Minibinder on an arginine-rich face of a YlxR domain-containing protein: a trial-by-trial walkthrough

The target is a YlxR domain-containing protein from Micrococcales, and the sequence used here may be one domain of it. The binder is a 73-residue minibinder. Structures and outcomes alike are computed: each result below is a forecast of how binding changes, and nobody has measured it.

Target sequence: MSEAAPAGPVRMCVGCRGRDARSTLLRVVVIAREGSPSLVIDRARCLPGRGAWVHARVECVDLAVRRKAFGRALRATIGLDPAEVREQIVKLAVQEQLDTGAEGVGR

Starting binder sequence: PPYEELLSMINKGKIEKEMGKEAFKRLLSLIEKFYRTKNPDYRDDIYDLIDMYPLSSKRMNEIDRLVDEIENQ

Predicted structure:
């Protein structure tokens, strides 16, 4: 018997295409870096323009890459490299494990 | 610029044809909320909505320019 009501915005993961609370997803955007478009994670959700949303899971990034979903969702030129985003999601997953396993009292 | 002038940046008739009347009404509501509040959650809601429809590149470009104009105010 659930009393919980969904609140807050819902977004679709471009990898698995599941809809989920925004808080469980990462916003990915294109920015100009030294005159070239680069795919980056917008952790503060403050960068302008189109965003693509993806679960912070390697499986969802890999699905998005297979489906060419980042380029399609962001309407970007062909050739966006997802490697940096994938690497950052791996690092976030590792950091999350450390934070939930190690973080407690001490502040 | 005034809200009505911003809306002239998009081809409302063609967007409505491409996404349907119900979805187009929601799009207009979200654009107004984004314009009024500048809250990026509404910008992201706009893109979540329009990505469900097969909008042409021209219509998508118009929406991108409108969003950019609001963000640069």

The starting design lays its helices 4 and 5 against a strongly positive patch of the target. On helix 4, the binder's Asp41, Asp44, Asp45, Asp48 and Asp51 form salt bridges with the target's Arg22, Arg27, Arg11, Arg19 and Arg50 respectively. Asp44 also packs on the target's Trp53, and Tyr47 lies on Arg50. Arg43 is the odd one out: it sits near the target's Arg27, a like charge, but its side chain hydrogen-bonds to the backbone of Leu47 and Gly49 in a target loop. On helix 5, Met60 packs on Arg75, Asn61 hydrogen-bonds to it, and Asp64 bridges Arg50 and Arg75. Glu71 packs on Pro48 and hydrogen-bonds to the backbone of Gly49.

Trial 1 combines Tyr47 to Asp with Ile50 to Asn, both on helix 4. Predicted effect: strongly unfavorable for binding, so the incumbent stays. Tyr47 covered the target's Arg50, and Ile50 only grazed it. The model gives no reliable placement for the variant, so its new contacts can't be read. Asp should suit an arginine by charge; perhaps it is simply too short to replace Tyr47's packing.

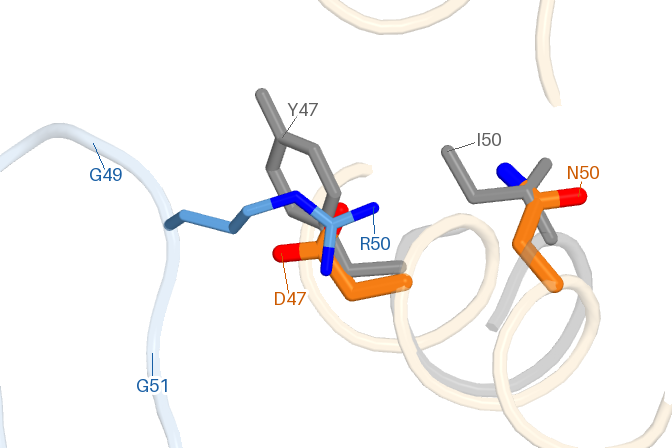
Tyr47 to Asp and Ile50 to Asn near the target's Gly49, Arg50 and Gly51, with old side chains gray, new ones orange and target residues blue. Dashes in these pictures mark polar contacts in a single prediction; some don't hold up in repeat predictions, and the text doesn't count them.

Trial 2 combines Asp44 to Tyr with Asp51 to Gln. The pair likely makes the binder much looser than the incumbent, which is kept. Asp44 paired with the target's Arg27 and touched Trp53, while Asp51 paired with Arg50. Neither replacement carries a charge, so the likely reason is two lost salt bridges, though the variant's own pose is too uncertain to confirm it.

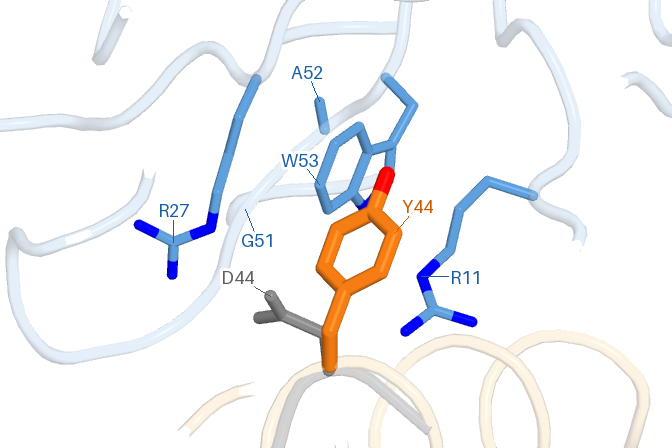
Asp44 to Tyr, laid onto the earlier design's pose, with the target's Arg11, Arg27, Gly51, Ala52 and Trp53.

Trial 3 combines Asp41 to Pro with Tyr47 to Leu. Taken together, they appear to disfavor binding by a wide margin in the prediction, and the incumbent holds. Asp41 formed a salt bridge with the target's Arg22, which an uncharged proline can't do. That is a plausible cause, but Leu47 also replaces the residue lying on Arg50, and with no dependable pose the two can't be separated.

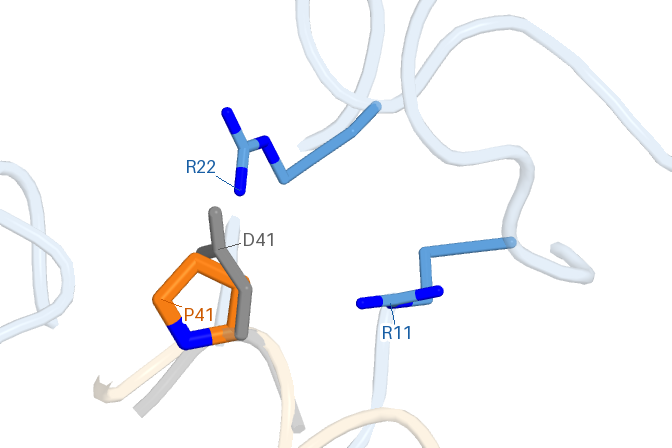
Asp41 to Pro, laid onto the earlier design's pose, with the target's Arg11 and Arg22.

Trial 4 combines Asp45 to Gln with Asp48 to Tyr. Put into the incumbent, the pair is predicted to loosen binding severely, so neither is carried forward. Asp45 held the target's Arg11 and Asp48 held Arg19, both through charge. Gln and Tyr are polar but neutral, and losing both negative charges probably hurts here. The model doesn't settle on a binding arrangement for the variant.

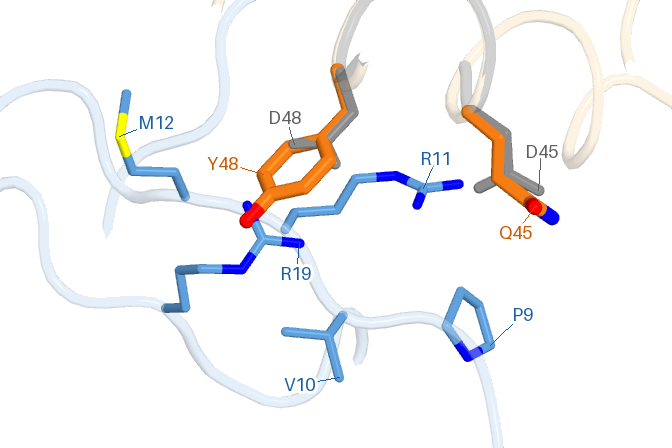
Asp48 to Tyr and Asp45 to Gln, laid onto the earlier design's pose, with the target's Pro9, Val10, Arg11, Met12 and Arg19.

Trial 5 combines Asp41 to Glu with Arg43 to Met. Predicted effect: strongly unfavorable for binding; the incumbent is unchanged. Glu41 keeps the negative charge that faced the target's Arg22. Met43 can't make the side-chain hydrogen bonds that Arg43 gave to the backbone of Leu47 and Gly49, even though it removes the like charge near Arg27. That loss is the likelier problem, but the pose is unresolved and the edits came together.

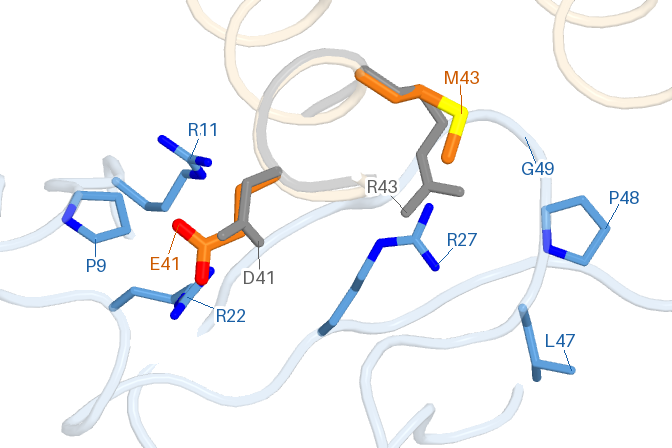
Arg43 to Met and Asp41 to Glu, laid onto the earlier design's pose, with the target's Pro9, Arg11, Arg22, Arg27, Leu47, Pro48 and Gly49.

Trial 6 combines Tyr47 to Asp, seen before, with Asn61 to Ala on helix 5. The pair likely makes the binder far looser than the incumbent, which remains in place. Asn61 hydrogen-bonded to the target's Arg75, and alanine has no polar side chain to do so. Asp47 again gives up the larger Tyr47 over Arg50. Either could contribute; the variant has no trustworthy pose to decide between them.

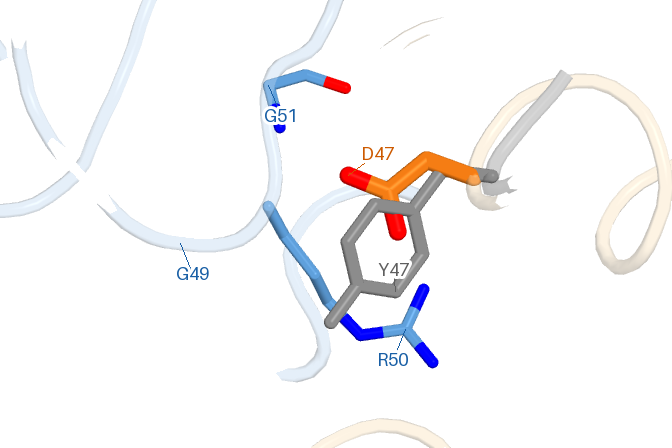
Tyr47 to Asp, laid onto the earlier design's pose, with the target's Gly49, Arg50 and Gly51.

Trial 7 combines Ile50 to Val on helix 4 with Asp64 to Glu on helix 5. Taken together, they appear to favor binding in the prediction, and both are carried forward in a new incumbent. Val50 grazes the target's Arg50 just as Ile50 did. Glu64 keeps the salt bridges with Arg50 and Arg75 and now also packs on Arg75. Its longer side chain probably allows that extra contact, though the gain belongs to the pair.

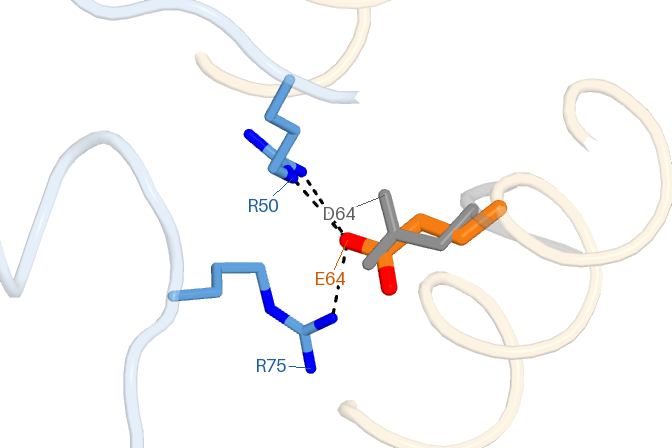
Asp64 to Glu with the target's Arg50 and Arg75.

Trial 8 combines Asp51 to Trp with Glu71 to Asp. Put into the new incumbent, the pair is predicted to loosen binding drastically, and it is dropped. Asp51 bridged the target's Arg50; tryptophan is bulky and neutral, so that salt bridge can't form. Asp71 keeps the charge of Glu71 but is shorter, which may weaken its reach to Pro48 and Gly49. No confident model shows what replaces these contacts.

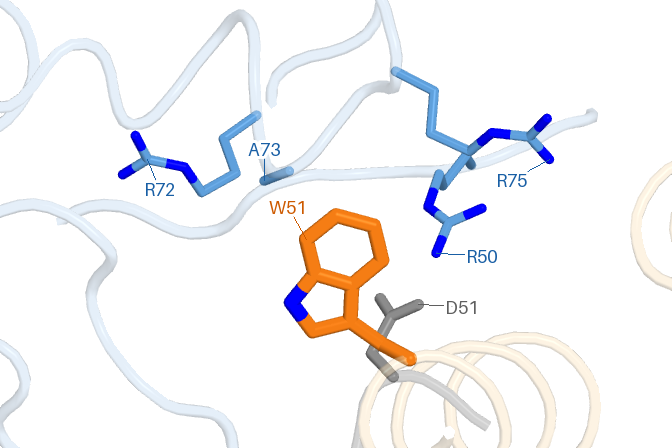
Asp51 to Trp with the target's Arg50, Arg72, Ala73 and Arg75.

Trial 9 combines Arg43 to His with Asp44 to Pro. Predicted effect: strongly unfavorable for binding, and the incumbent stays. Arg43 held the target's loop through the backbone of Leu47 and Gly49, while Asp44 paired with Arg27 and packed on Trp53. Proline has no charge to offer Arg27, a likely part of the loss. His43's share is unknown, as the variant's placement is unreliable.

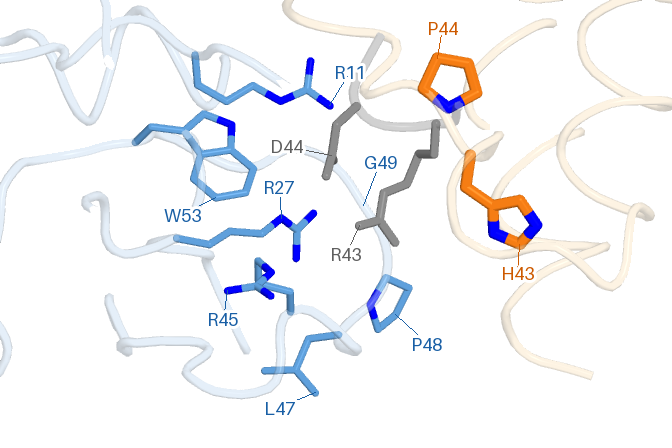
Arg43 to His and Asp44 to Pro, laid onto the earlier design's pose, with the target's Arg11, Arg27, Arg45, Leu47, Pro48, Gly49 and Trp53.

Trial 10 combines Asp48 to Glu with Met60 to Gly. The pair likely makes the binder much looser than the incumbent, which is retained. In the incumbent, Asp48 bridges the target's Arg11; Glu48 only packs against it. Gly60 loses Met60's packing on Arg75, as expected with no side chain. Asp41's backbone hydrogen bond to Arg11 also disappears. Contacts fade on both helices, so the blame can't be assigned to one edit.

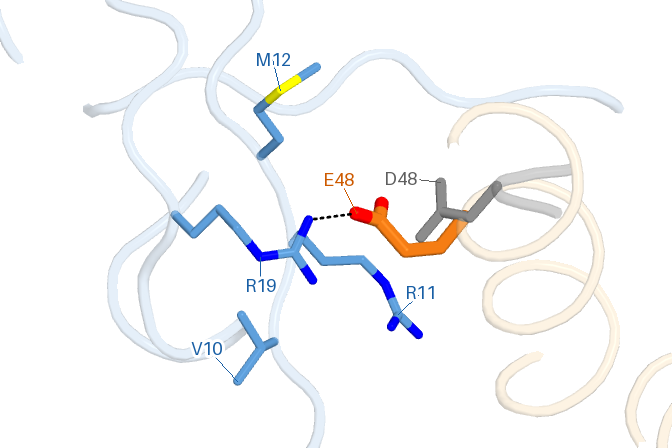
Asp48 to Glu with the target's Val10, Arg11, Met12 and Arg19.

Trial 11 combines Asp41 to Glu with Glu71 to His. Taken together, they appear to disfavor binding in the prediction, plainly but not drastically, and the incumbent stays. Glu41 looks good on paper: it bridges the target's Arg11, Arg22 and Arg45 and packs on Pro9. His71 packs on Leu47 and Pro48 and hydrogen-bonds to the backbone of Cys46 instead of Gly49. Asn61 loses its hydrogen bond to Arg75, but overall the contacts don't explain the decline.

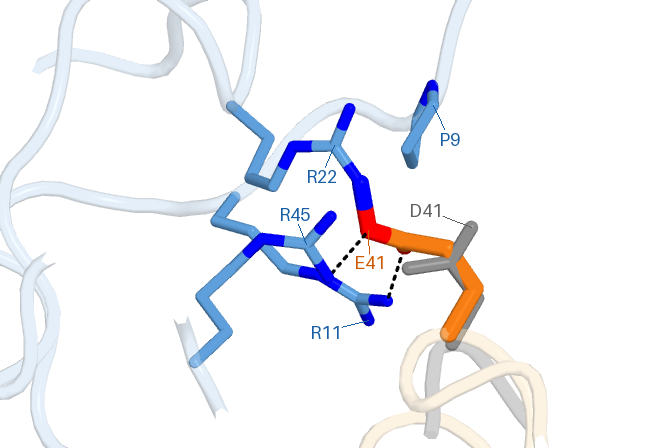
Asp41 to Glu with the target's Pro9, Arg11, Arg22 and Arg45.

Trial 12 combines Arg43 to Lys with Glu64 to Arg. Put into the incumbent, the pair is predicted to loosen binding severely, so neither is kept. Lys43 preserves Arg43's hydrogen bonds to the backbone of Leu47 and Gly49. Arg64 finds no steady partner, where Glu64 bridged the target's Arg50 and Arg75. Placing positive charge beside two arginines is the likely fault. Met60 and Asn61 also lose Arg75, while Asp51 picks it up.

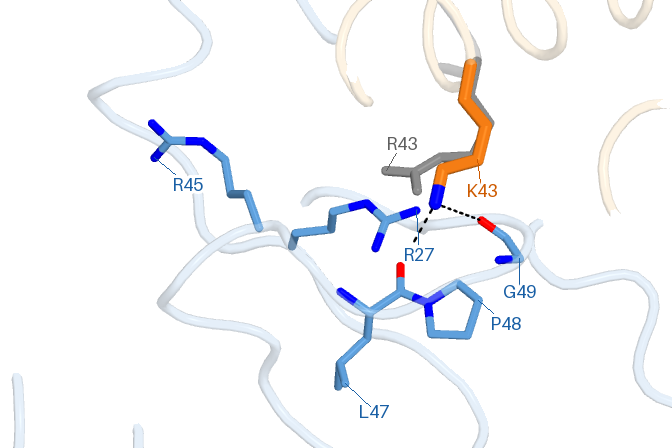
Arg43 to Lys with the target's Arg27, Arg45, Leu47, Pro48 and Gly49.

Trial 13 combines Tyr47 to Gln with Glu71 to Gln. Predicted effect: favorable for binding, and both become part of a new incumbent. Gln47 still packs on the target's Arg50 and adds a side-chain hydrogen bond to the backbone of Gly51. Gln71 stays on Pro48 and moves its hydrogen bond from the backbone of Gly49 to that of Cys46. Nearby, Asp41 gains a salt bridge with Arg45. Flexible polar side chains plausibly suit this loop, but the credit is shared.

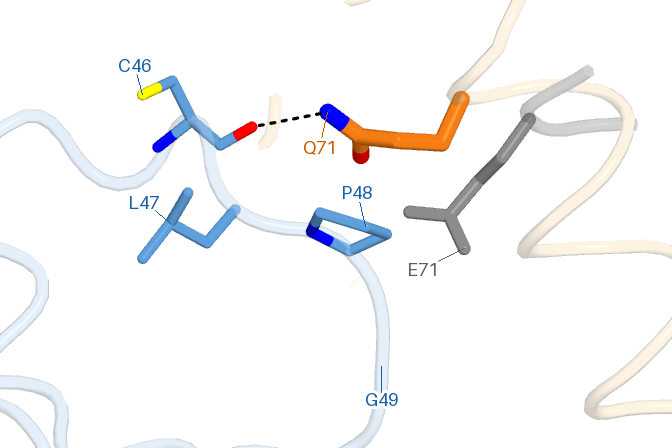
Glu71 to Gln with the target's Cys46, Leu47, Pro48 and Gly49.

Trial 14 combines Asp44 to Glu with Asp45 to Tyr. The pair likely makes the binder much looser than the incumbent, which holds its place. Glu44 stays on the target's Trp53 but swaps Arg27 for Arg11, Arg22 and Arg45. Tyr45 merely grazes Arg11, which Asp45 had bridged; a neutral side chain can't restore that. Asp41's backbone hydrogen bond to Arg11 goes too. More salt bridges at one position evidently don't guarantee a better prediction.

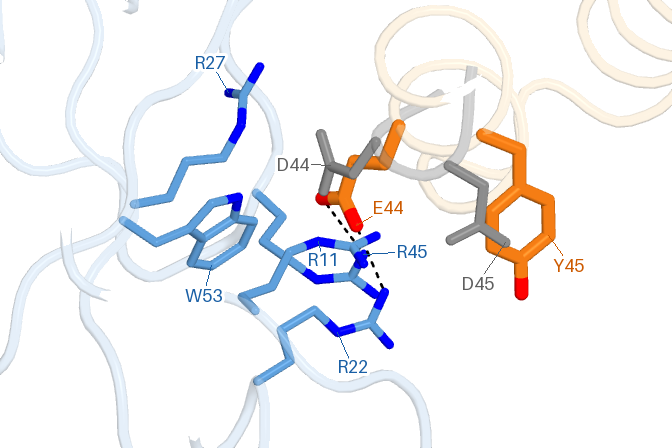
Asp44 to Glu and Asp45 to Tyr with the target's Arg11, Arg22, Arg27, Arg45 and Trp53.

Trial 15 combines Asp41 to Glu with Arg43 to Asn. Taken together, they appear to disfavor binding heavily in the prediction, and the incumbent stays. Asp41 now packs on the target's Pro9 and bridges Arg22 and Arg45, while Arg43 hydrogen-bonds to the backbone of Arg45 and Leu47. Asn43 is polar but much shorter than arginine, so it may not reach that loop. The pose is too unsure to test this.

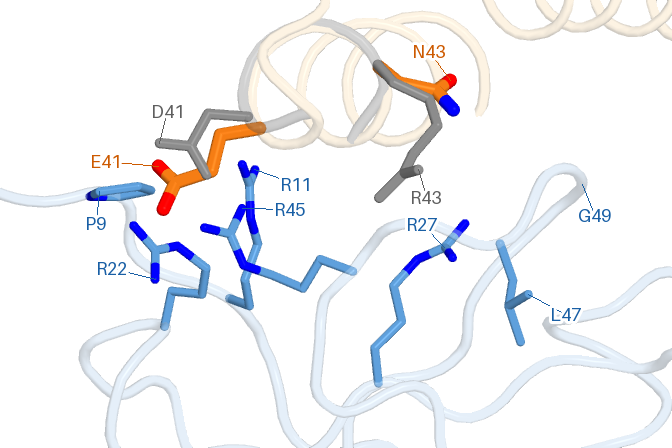
Asp41 to Glu and Arg43 to Asn, laid onto the earlier design's pose, with the target's Pro9, Arg11, Arg22, Arg27, Arg45, Leu47 and Gly49.

Trial 16 combines Asp48 to Ser with Asp51 to Tyr. Put into the incumbent, the pair is predicted to loosen binding drastically, and it is set aside. Asp48 bridged the target's Arg11 and Asp51 bridged Arg50. Serine and tyrosine are both neutral, so losing two charge pairs is the probable reason, although the model offers no settled pose.

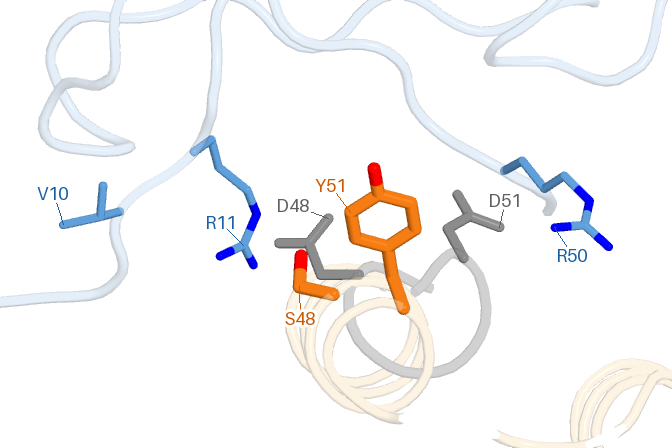
Asp51 to Tyr and Asp48 to Ser with the target's Val10, Arg11 and Arg50.

Trial 17 combines Arg43 to Tyr with Gln47 to Phe. Predicted effect: strongly unfavorable for binding, leaving the incumbent as it was. Phe47 can't make Gln47's side-chain hydrogen bond to the backbone of the target's Gly51, and Tyr43 gives up the long, charged arginine that held the backbone of Arg45 and Leu47. Lost polar contact with the loop is a reasonable guess, without a firm pose to back it.

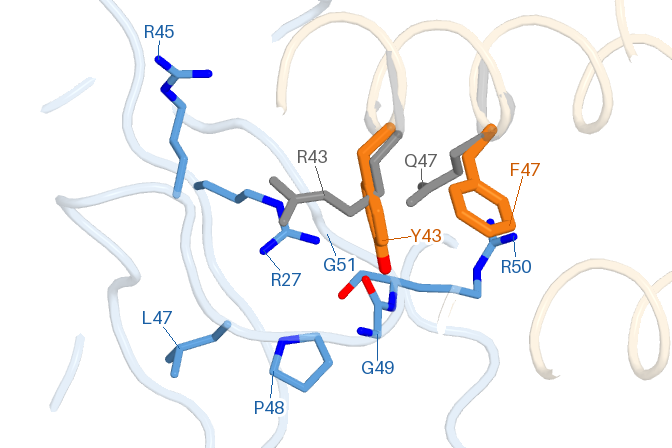
Arg43 to Tyr and Gln47 to Phe, laid onto the earlier design's pose, with the target's Arg27, Arg45, Leu47, Pro48, Gly49, Arg50 and Gly51.

The best design overall is therefore the incumbent from trial 13, carrying Tyr47 to Gln, Ile50 to Val, Asp64 to Glu and Glu71 to Gln. It is predicted to bind far better than the starting design, with a confidently modelled interface.

Final binder sequence: PPYEELLSMINKGKIEKEMGKEAFKRLLSLIEKFYRTKNPDYRDDIQDLVDMYPLSSKRMNEIERLVDEIQNQ

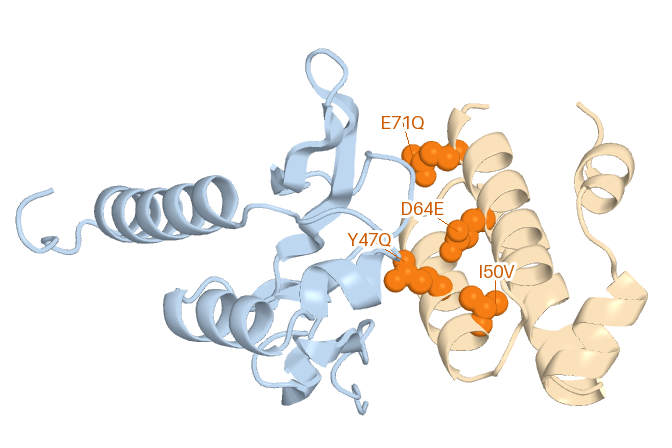
The whole final complex, target pale blue and binder pale orange, with the side chains that differ from the start as orange spheres.

What does this target want from a binder? Above all, the predictions favor negative charge facing its arginines. Asp41, Asp44, Asp45, Asp48 and Asp51 on helix 4 carry much of the interface, and every trial replacing one of them did worse. Neutral substitutes are best avoided there. Even Glu fared poorly at 41, 44 and 48, always with a partner edit, so keeping Asp is the safer choice rather than a proven rule.

Position 64 wants a long acid: Glu is in the improved design, while Arg puts like charge against Arg50 and Arg75. Position 43 favors Arg, whose side chain reaches the loop backbone despite Arg27 nearby; Lys kept those contacts, but only alongside the damaging-looking Arg64, so it remains open. At 47 and 71, Gln is favored, packing on the target while hydrogen-bonding to the loop backbone; Asp, Leu and Phe at 47, and Asp and His at 71, all came in losing pairs. Met60 and Asn61 seem worth keeping for Arg75, and Val is acceptable at 50, where contact is slight. Since every trial changed two residues, each of these lessons deserves a single-substitution check.